# Mutating a nanobody against NEDD8

Target, the ubiquitin-like protein NEDD8: MLIKVKTLTGKEIELDIESGDKVERIKEKVEEKEGIPPAQQRLIFAGKQMNEDKTAADYKVVGGSVLHLVLALRGGC

Starting nanobody, numbered sequentially rather than by an antibody scheme: QVQLVETGGGLVQAGGSLRLSCAASGNIFHIEPMGWYRQAPGKQRELVAAIDDRGYTKYADSVQGRFTISRDNAKNAVYLQMNSLTPEDTAVYFCNALYRTSGDPDDLGLYWGQGTQVTVSS

The predicted pose of the binder on its target:
């Protein structure tokens, strides 16, 4: 399914993911396109910060969903 | 219903200073990072400065050493002191914040202010 990841600067990244993909995997796909290490990424959807150990389905992400990417200030953790 | 209100924008001569303020209101449990972004006409929005709830800061290279971000957690506010302004700093400045509205660490909202105009004339 196709989703968008939108940064605070307004940049949009289109990803092809599966509902069973862990959030960690989604962050890796963002790294492949933008070079941002997953440890610096915070993904936010529907008023929730997405945990790396959960899946897209756990947050009810569907085709056409927009995830918000915020960069961590300190990197990792 | 969290709201961010920016103040302090305006017209200033090159070499001058401005202090922007952004105050959050509403039902707020905890404030996470707050920051300032700017967008000049015809350009993409860019990060200016951000500060987290532990005081760690990040600055755009173009403002490093000239701008200082600070926060007042008691007032749920963030400030941007802008010194040595140049015409290239002319933009609409937006306040941004991540807030928790409950004790659930996953319950996190993303909020923007309406923006305040900063114009630096030569």
């Amino acid at each position: 399914m196709l989703i968008k990841v939108k940064t605070l600067t307004g940049k949009e990244i289109e990803l092809d993911i599966e509902s069973g993909d862990k959030v960690e995997r989604i962050k890796e796909k963002v790294e492949e396109k933008e070079g941002i290490p997953p440890a610096q990424q915070r993904l936010i959807f529907a008023g929730k910060q997405m945990n790396e150990d959960k899946t897209a389905a756990d947050y009810k992400v569907v085709g056409g969903s927009v995830l918000h990417l915020v960069l961590a200030l300190r990197g990792g953790c | 219903q969290v709201q961010l209100v920016e103040t302090g924008g305006g017209l200033v001569q090159a070499g001058g200073s401005l202090r922007l303020s952004c105050a959050a209101s509403g039902n707020i449990f905890h404030i996470e990072p707050m920051g300032w972004y700017r967008q000049a006409p015809g350009k993409q929005r860019e990060l200016v400065a951000a500060i987290d709830d532990r005081g760690y800061t990040k600055y755009a290279d173009s403002v490093q050493g000239r701008f200082t971000i600070s926060r007042d957690n008691a007032k749920n506010a963030v400030y941007l002191q802008m010194n040595s302004l140049t015409p290239e700093d002319t933009a609409v400045y937006f306040c941004n914040a991540l807030y928790r509205t409950s004790g659930d660490p996953d319950d996190l909202g993303l909020y923007w202010g309406q923006g305040t105009q900063v114009t630096v004339s030569s």

Every structure and every effect on binding described here comes from a computational prediction, not from an experiment.

## Candidate 1: Tyr56Phe, Lys58Leu, Asp106Gly

What happens when the nanobody takes Tyr56Phe and Lys58Leu in CDR2, with Asp106Gly in CDR3?

Result: The modelled interface deteriorates, so the starting nanobody remains the parent sequence. In the parent, Tyr56 and Lys58 rest against target Leu73, Tyr56 also meets target Arg74, and Asp106 forms a backbone-to-backbone hydrogen bond with target Gln49. The candidate cannot be placed reliably, so its contacts are unknown. Glycine may loosen CDR3, but no single mutation can be blamed.

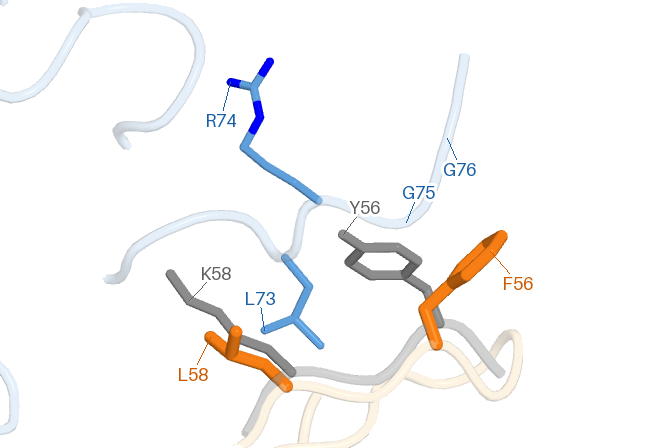
Tyr56Phe and Lys58Leu, with old side chains in gray, new ones in orange, and target Leu73, Arg74, Gly75 and Gly76 in blue. These views use one predicted model apiece and draw its polar contacts as dashes; the discussion ignores those that don't recur across predictions.

## Candidate 2: Tyr56Met, Asn96Tyr, Asp107Val

How does Tyr56Met fare alongside the CDR3 mutations Asn96Tyr and Asp107Val?

Result: The modelled interface holds steady, and the parent sequence is kept. Tyr96 makes fuller contact with target Leu8 than asparagine does, and framework Gln44 reaches target Thr9. However, Met56 only grazes target Leu73 and Arg74, Val107 gives up a faint contact with target Lys48, and nanobody Asp104 loses its salt bridge to that lysine. Gains and losses may cancel.

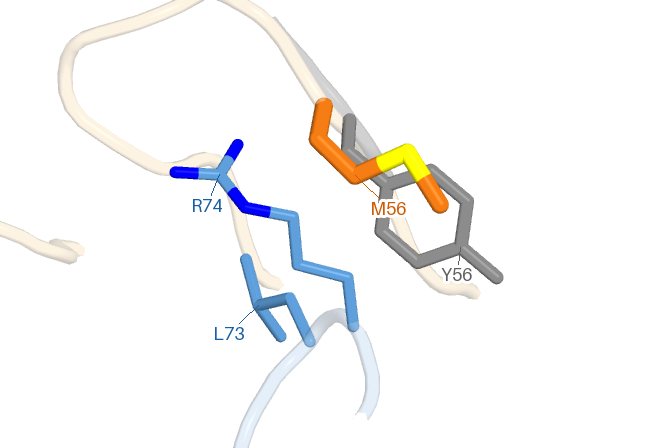
Tyr56Met beside target Leu73 and Arg74.

## Candidate 3: Tyr56Asp, Leu108Trp, Leu110Glu

What if Tyr56Asp is combined with Leu108Trp and Leu110Glu in CDR3?

Result: The modelled interface deteriorates sharply, and the mutations are dropped. In the parent sequence, Leu108 lies against target Ile44 and Gln49 and shares a backbone hydrogen bond with target Gly47, while Leu110 covers target Leu8 and His68. No dependable arrangement emerges for the candidate. A bulky ring and a negative charge plausibly suit this largely hydrophobic patch poorly, though losing Tyr56 could also matter.

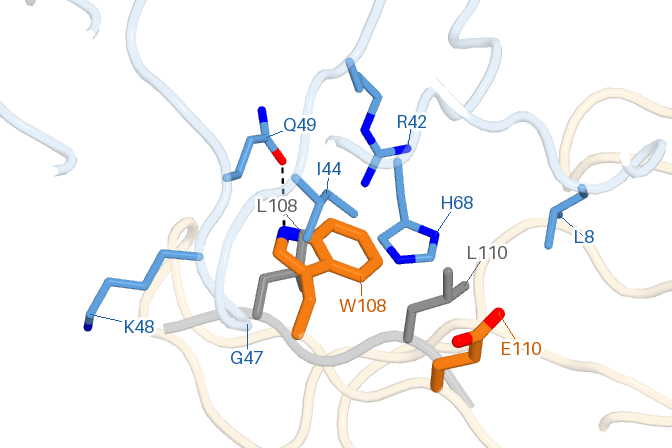
Leu108Trp and Leu110Glu among target Leu8, Ile44, Gly47, Gln49 and His68.

## Candidate 4: Pro105Lys

What does Pro105Lys do in CDR3?

Result: The modelled interface is essentially unchanged, and proline stays. Pro105 has no persistent contact with NEDD8, and lysine merely brushes target Gln49, which may explain why the added charge is tolerated. Elsewhere, nanobody Tyr56 picks up a contact with target Gly75.

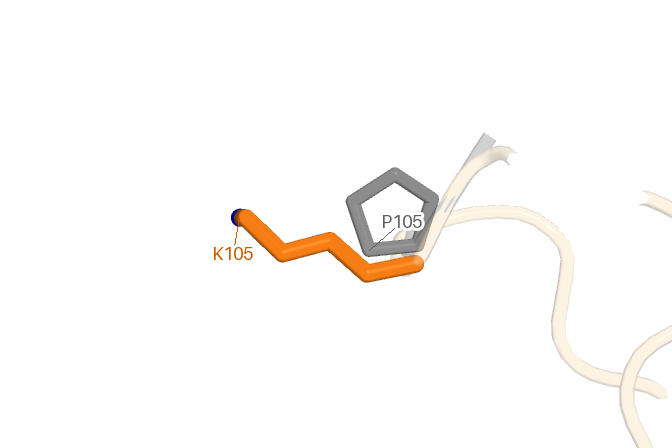
Pro105Lys, with no target residue near enough to draw.

## Candidate 5: Tyr56Asn, Asp107Gly, Leu108Tyr

What follows from Tyr56Asn in CDR2 plus Asp107Gly and Leu108Tyr in CDR3?

Result: The modelled interface deteriorates, leaving the parent sequence in place. Asp107 only skims target Gly47 and Lys48 in the parent, whereas Tyr56 leans on target Leu73 and Arg74, and Leu108 on target Ile44 and Gln49. Disturbing those firmer contacts is a possible cause, but the candidate's placement is too uncertain to confirm it.

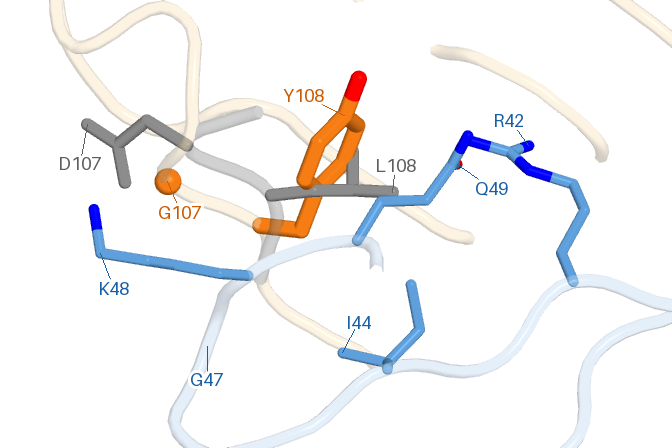
Leu108Tyr and Asp107Gly near target Ile44, Gly47, Lys48 and Gln49.

## Candidate 6: Asp52Phe

How does the complex respond to Asp52Phe alone in CDR2?

Result: The modelled interface deteriorates severely, so aspartate is retained. Asp52 sits against target Leu73 and forms a salt bridge with target Arg74. Phenylalanine might seem a natural partner for a leucine, yet no credible complex is predicted. The ring may be too large for the site, and it removes a negative charge near the arginine.

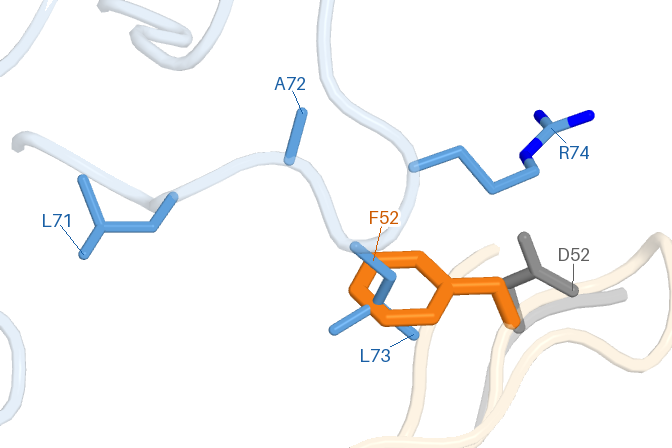
Asp52Phe, overlaid on the parent's pose, with target Leu71, Ala72, Leu73 and Arg74.

## Candidate 7: Leu98Ile

What comes of Leu98Ile, which moves a side-chain branch in CDR3?

Result: The modelled interface stays about level, and the mutation is not adopted. Leu98 touches target Ile44 and Val70, while isoleucine keeps only Val70. New contacts from nanobody Tyr37 to target Thr9 and from nanobody Asn96 to target Leu8 may offset the loss.

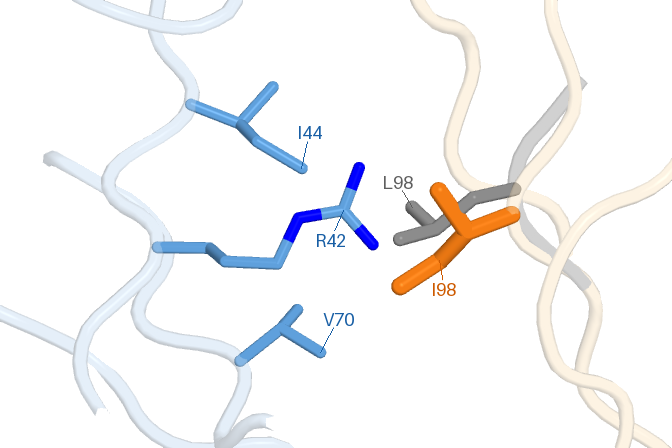
Leu98Ile with target Arg42, Ile44 and Val70.

## Candidate 8: Tyr56Glu, Asp106Leu, Asp107Asn

What if Tyr56Glu adds an acid to CDR2 while Asp106Leu and Asp107Asn remove two from CDR3?

Result: The modelled interface deteriorates, and none of the three is kept. The mutations affect the ring beside target Leu73 and Arg74 and the loop running along target Gly47, Lys48 and Gln49. Leucine could in principle preserve the backbone bond from position 106 to target Gln49, but without a trustworthy structure the cause remains open.

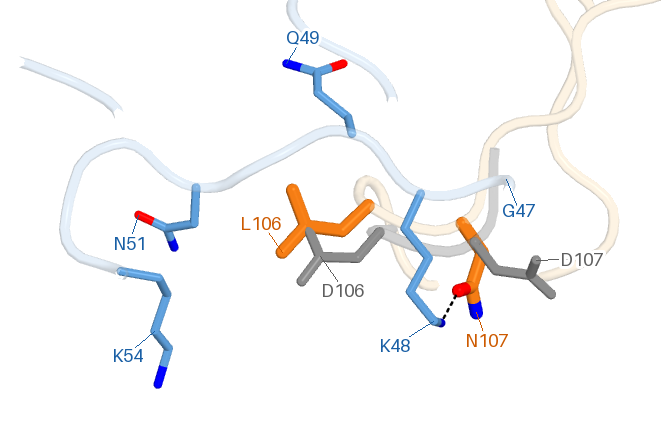
Asp106Leu and Asp107Asn near target Gly47, Lys48 and Gln49.

## Candidate 9: Leu110Ile

What is the effect of Leu110Ile in CDR3?

Result: The modelled interface improves, and this candidate becomes the parent sequence. Ile110 keeps leucine's contacts with target Leu8 and His68 and adds target Ile44, which nanobody Leu98 releases. Because the two side chains match in size and are both hydrophobic, the gain probably reflects shape, with a branch nearer the backbone fitting this patch better.

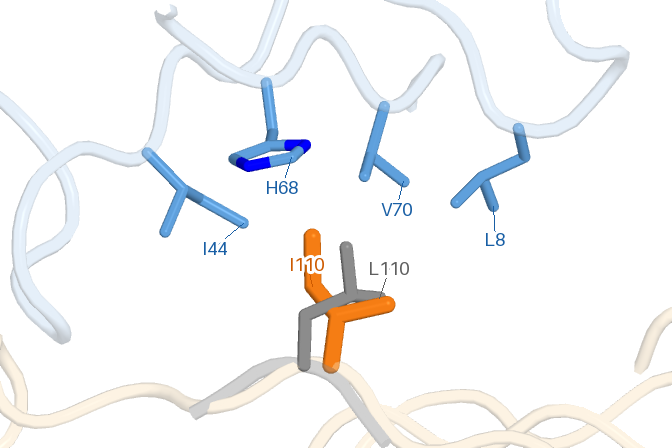
Leu110Ile among target Leu8, Ile44, His68 and Val70.

## Candidate 10: Glu32Gln, Lys58Arg, Arg100Gln

How do Glu32Gln, Lys58Arg and Arg100Gln, one in each CDR, perform together?

Result: Together they improve the modelled interface, and all three join Ile110 in the parent sequence. Gln32 replaces a salt bridge to target Arg42 with a hydrogen bond. Arg58 lightly touches target Leu71 as well as the Leu73 that lysine grazes, and position 100 has no lasting contact before or after.

Elsewhere in the nanobody, Leu98 regains target Ile44, and Asp106 adds a hydrogen bond and closer contact with target Gln49. Asp104 loses its salt bridge to target Lys48, and Ile110 eases off target Leu8. The benefit may come from this resettling of CDR3, but it cannot be credited to any one mutation.

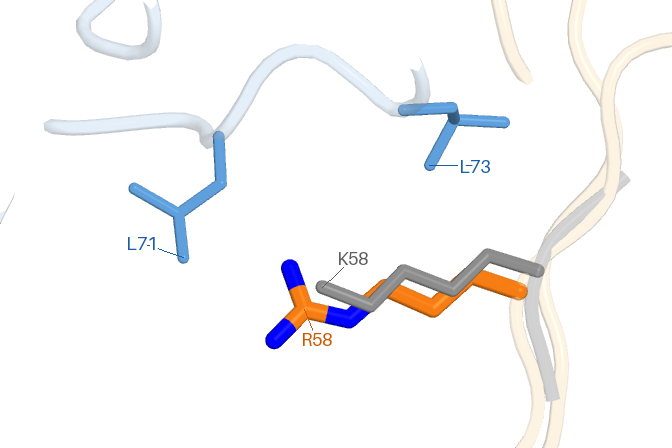
Lys58Arg beside target Leu71 and Leu73.

## Candidate 11: Arg54Ile, Tyr56His, Leu108His

What happens with Arg54Ile and Tyr56His in CDR2 and Leu108His in CDR3?

Result: The modelled interface deteriorates greatly, and the set is discarded. Position 54 makes no stable contact either way, and His56 still meets target Arg74. His108 preserves the backbone bond to target Gly47 and the contact with Gln49 but loses target Ile44.

Nanobody Leu98 also leaves target Val70, and Asp106 loses its added interactions with target Gln49. A restored salt bridge from Asp104 to target Lys48 and a contact from Ile110 to target Val70 do not compensate. Putting a more polar ring by target Ile44 is a likely contributor, although that mutation is not tested alone.

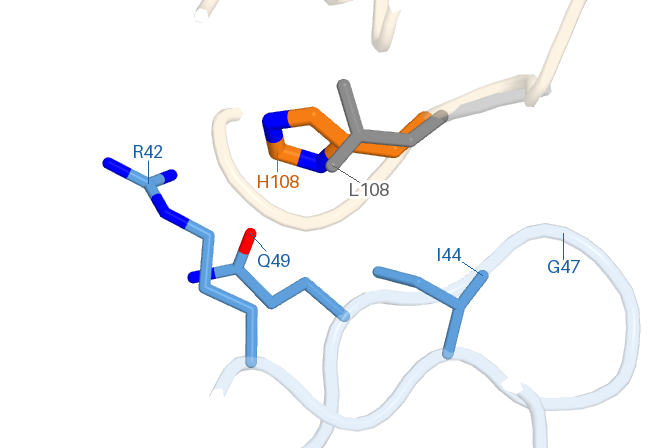
Leu108His with target Arg42, Ile44, Gly47 and Gln49.

## Candidate 12: Tyr56Gly, Asp107Glu, Leu108Tyr

Where does the combination of Tyr56Gly, Asp107Glu and Leu108Tyr lead?

Result: The modelled interface deteriorates steeply, so the parent sequence stands. In this parent, Tyr56 lies along target Arg74, Asp107 forms a salt bridge with target Lys48, and Leu108 covers target Ile44. The candidate has no reliable placement. Since glutamate preserves the charge, the missing ring at 56 or the extra bulk at 108 seems a likelier cause.

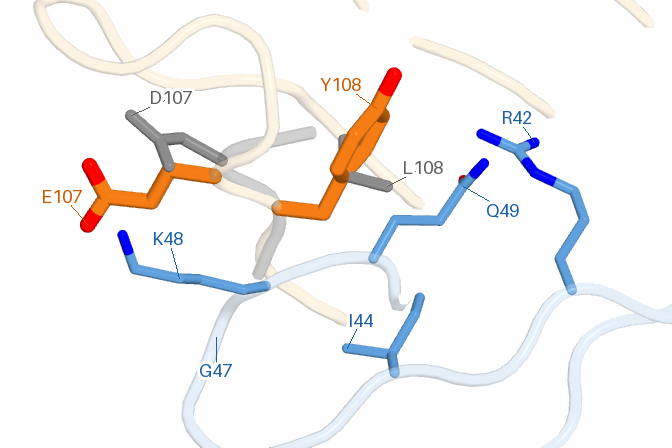
Leu108Tyr and Asp107Glu near target Ile44, Gly47, Lys48 and Gln49.

## Candidate 13: Asp52Phe

How does Asp52Phe behave in the current parent sequence?

Result: Once more the modelled interface deteriorates severely, and aspartate stays. Here Asp52 touches target Leu73 without a salt bridge to Arg74, yet phenylalanine again leaves the complex unresolved. Loss of that bridge therefore cannot explain both outcomes, whereas crowding by a large hydrophobic ring could.

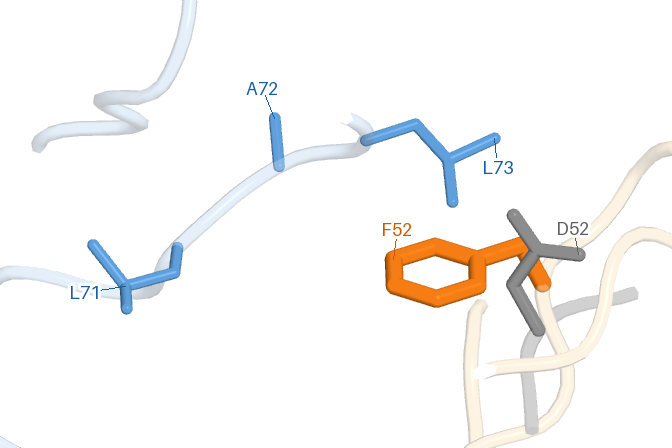
Asp52Phe beside target Leu71, Ala72 and Leu73.

## Candidate 14: Pro33Ile

What does Pro33Ile do in CDR1?

Result: The modelled interface improves, and Ile33 is carried into the parent sequence. Proline only brushes target Arg42, while isoleucine also makes light contact with target Val70, Leu71 and Leu73. Nanobody Ile110 recovers target Leu8, though Leu98 loses target Ile44 and Val70. Extending a hydrophobic side chain toward this nonpolar stretch may help, as may freeing the backbone from proline, but such faint contacts do not fully explain the gain.

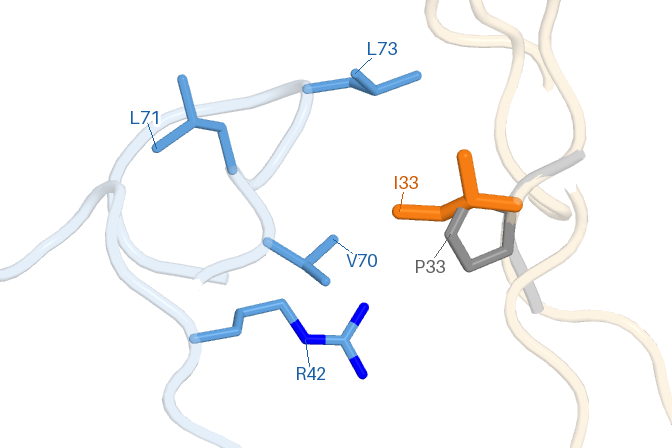
Pro33Ile with target Arg42, Val70, Leu71 and Leu73.

## Candidate 15: Asp106Ile, Leu108Ile, Ile110Ala

What if CDR3 receives Asp106Ile, Leu108Ile and Ile110Ala at once?

Result: The modelled interface deteriorates heavily, and the parent sequence is unchanged. In the parent, Asp106 hydrogen-bonds with target Gln49, Leu108 rests on target Ile44 and Gln49, and Ile110 on target Leu8 and His68. The candidate's contacts cannot be established. It removes a polar group, moves a branch and shortens a hydrophobic side chain, any of which could spoil the fit.

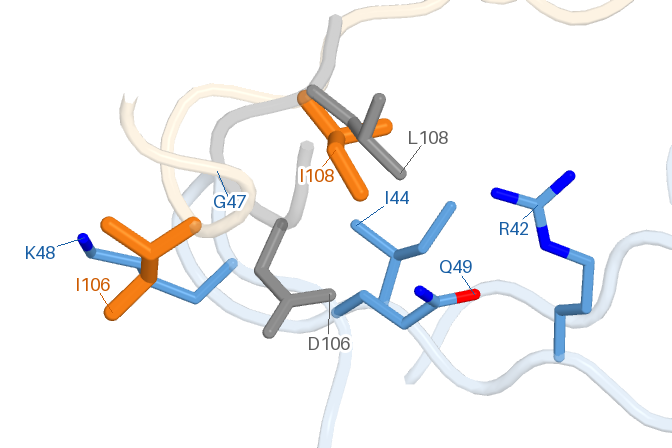
Leu108Ile and Asp106Ile, overlaid on the parent's pose, with target Ile44, Gly47, Lys48 and Gln49.

## Candidate 16: Ile51Asp

What is the effect of placing a charge in CDR2 through Ile51Asp?

Result: The modelled interface is much the same, and isoleucine is kept. Either residue makes only glancing contact with target Leu73, suggesting that this side chain contributes little to the interface. Nanobody Tyr56 trades its hydrogen bond to target Arg74 for contact with Leu73, and framework Gln44 loses its hydrogen bond to the backbone of target Thr9.

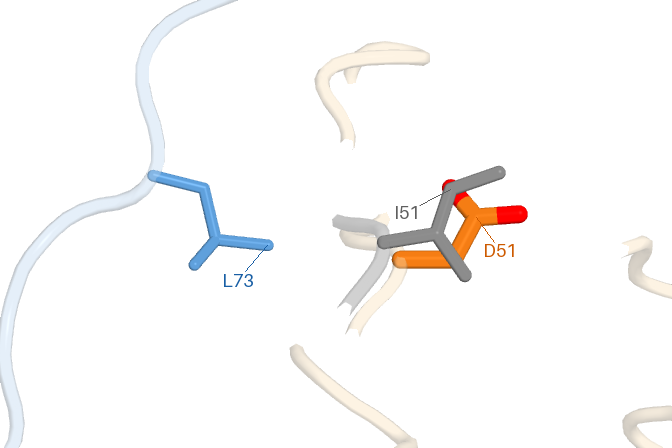
Ile51Asp beside target Leu73.

## Candidate 17: Ile110Tyr

How does the CDR3 mutation Ile110Tyr fare?

Result: The modelled interface deteriorates sharply, so Ile110 remains. Tyrosine keeps the contact with target Leu8 but loses target His68. The bond from nanobody Gln44 to target Thr9 also disappears, but Ile51Asp loses it with little consequence. A poor fit of the larger aromatic side chain is thus the more plausible explanation.

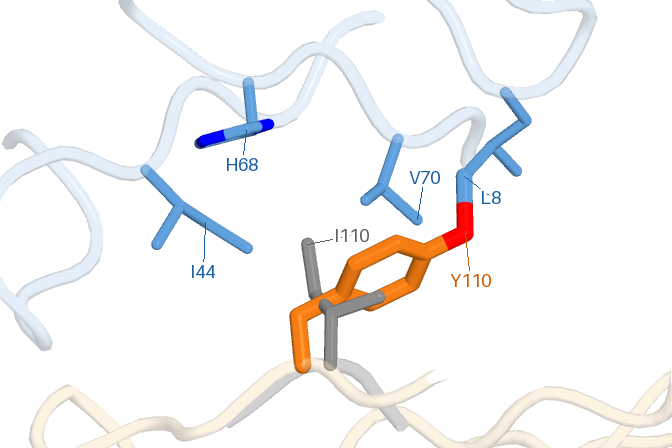
Ile110Tyr among target Leu8, Ile44, His68 and Val70.

## Which design comes out best?

Candidate 14 does, carrying Glu32Gln, Pro33Ile, Lys58Arg, Arg100Gln and Leu110Ile. Its modelled interface is greatly improved over the start and is predicted with confidence.

Its sequence: QVQLVETGGGLVQAGGSLRLSCAASGNIFHIQIMGWYRQAPGKQRELVAAIDDRGYTRYADSVQGRFTISRDNAKNAVYLQMNSLTPEDTAVYFCNALYQTSGDPDDLGIYWGQGTQVTVSS

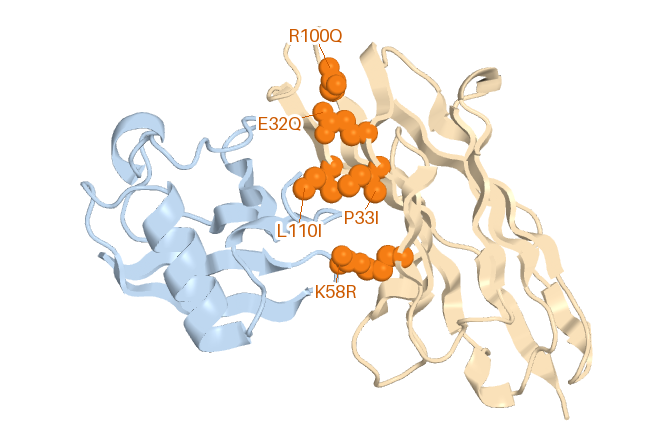
The whole final complex, with NEDD8 in pale blue, the nanobody in pale orange and side chains that differ from the start as orange spheres.

## What does NEDD8 want from a binder?

The predictions favor medium-sized aliphatic side chains over target Leu8, Ile44 and His68. Isoleucine is the best residue tried at nanobody position 110. Leucine appears preferred at 108, although it is only ever replaced alongside other mutations. Framework Tyr37, Gln44, Arg45 and Trp112 complete the contacts around target Leu8 and Thr9.

Around that patch, the favored design uses polar partners: nanobody Gln32 for target Arg42, Asp106 for target Gln49 and Asp107 for target Lys48. Backbone hydrogen bonds also tie CDR3 to target Gly47 and Gln49.

Along the target's tail, nanobody Ala50, Asp52 and Arg58 surround target Leu73, Arg58 bonds to the backbone of target Ala72, and Tyr56 engages target Arg74. Isoleucine is favored over proline at nearby nanobody position 33.

The predictions argue most directly against phenylalanine at nanobody position 52 and tyrosine at 110, and more tentatively against replacing Asp106 or Leu108. The single mutations tried at 51, 98 and 105 make little difference.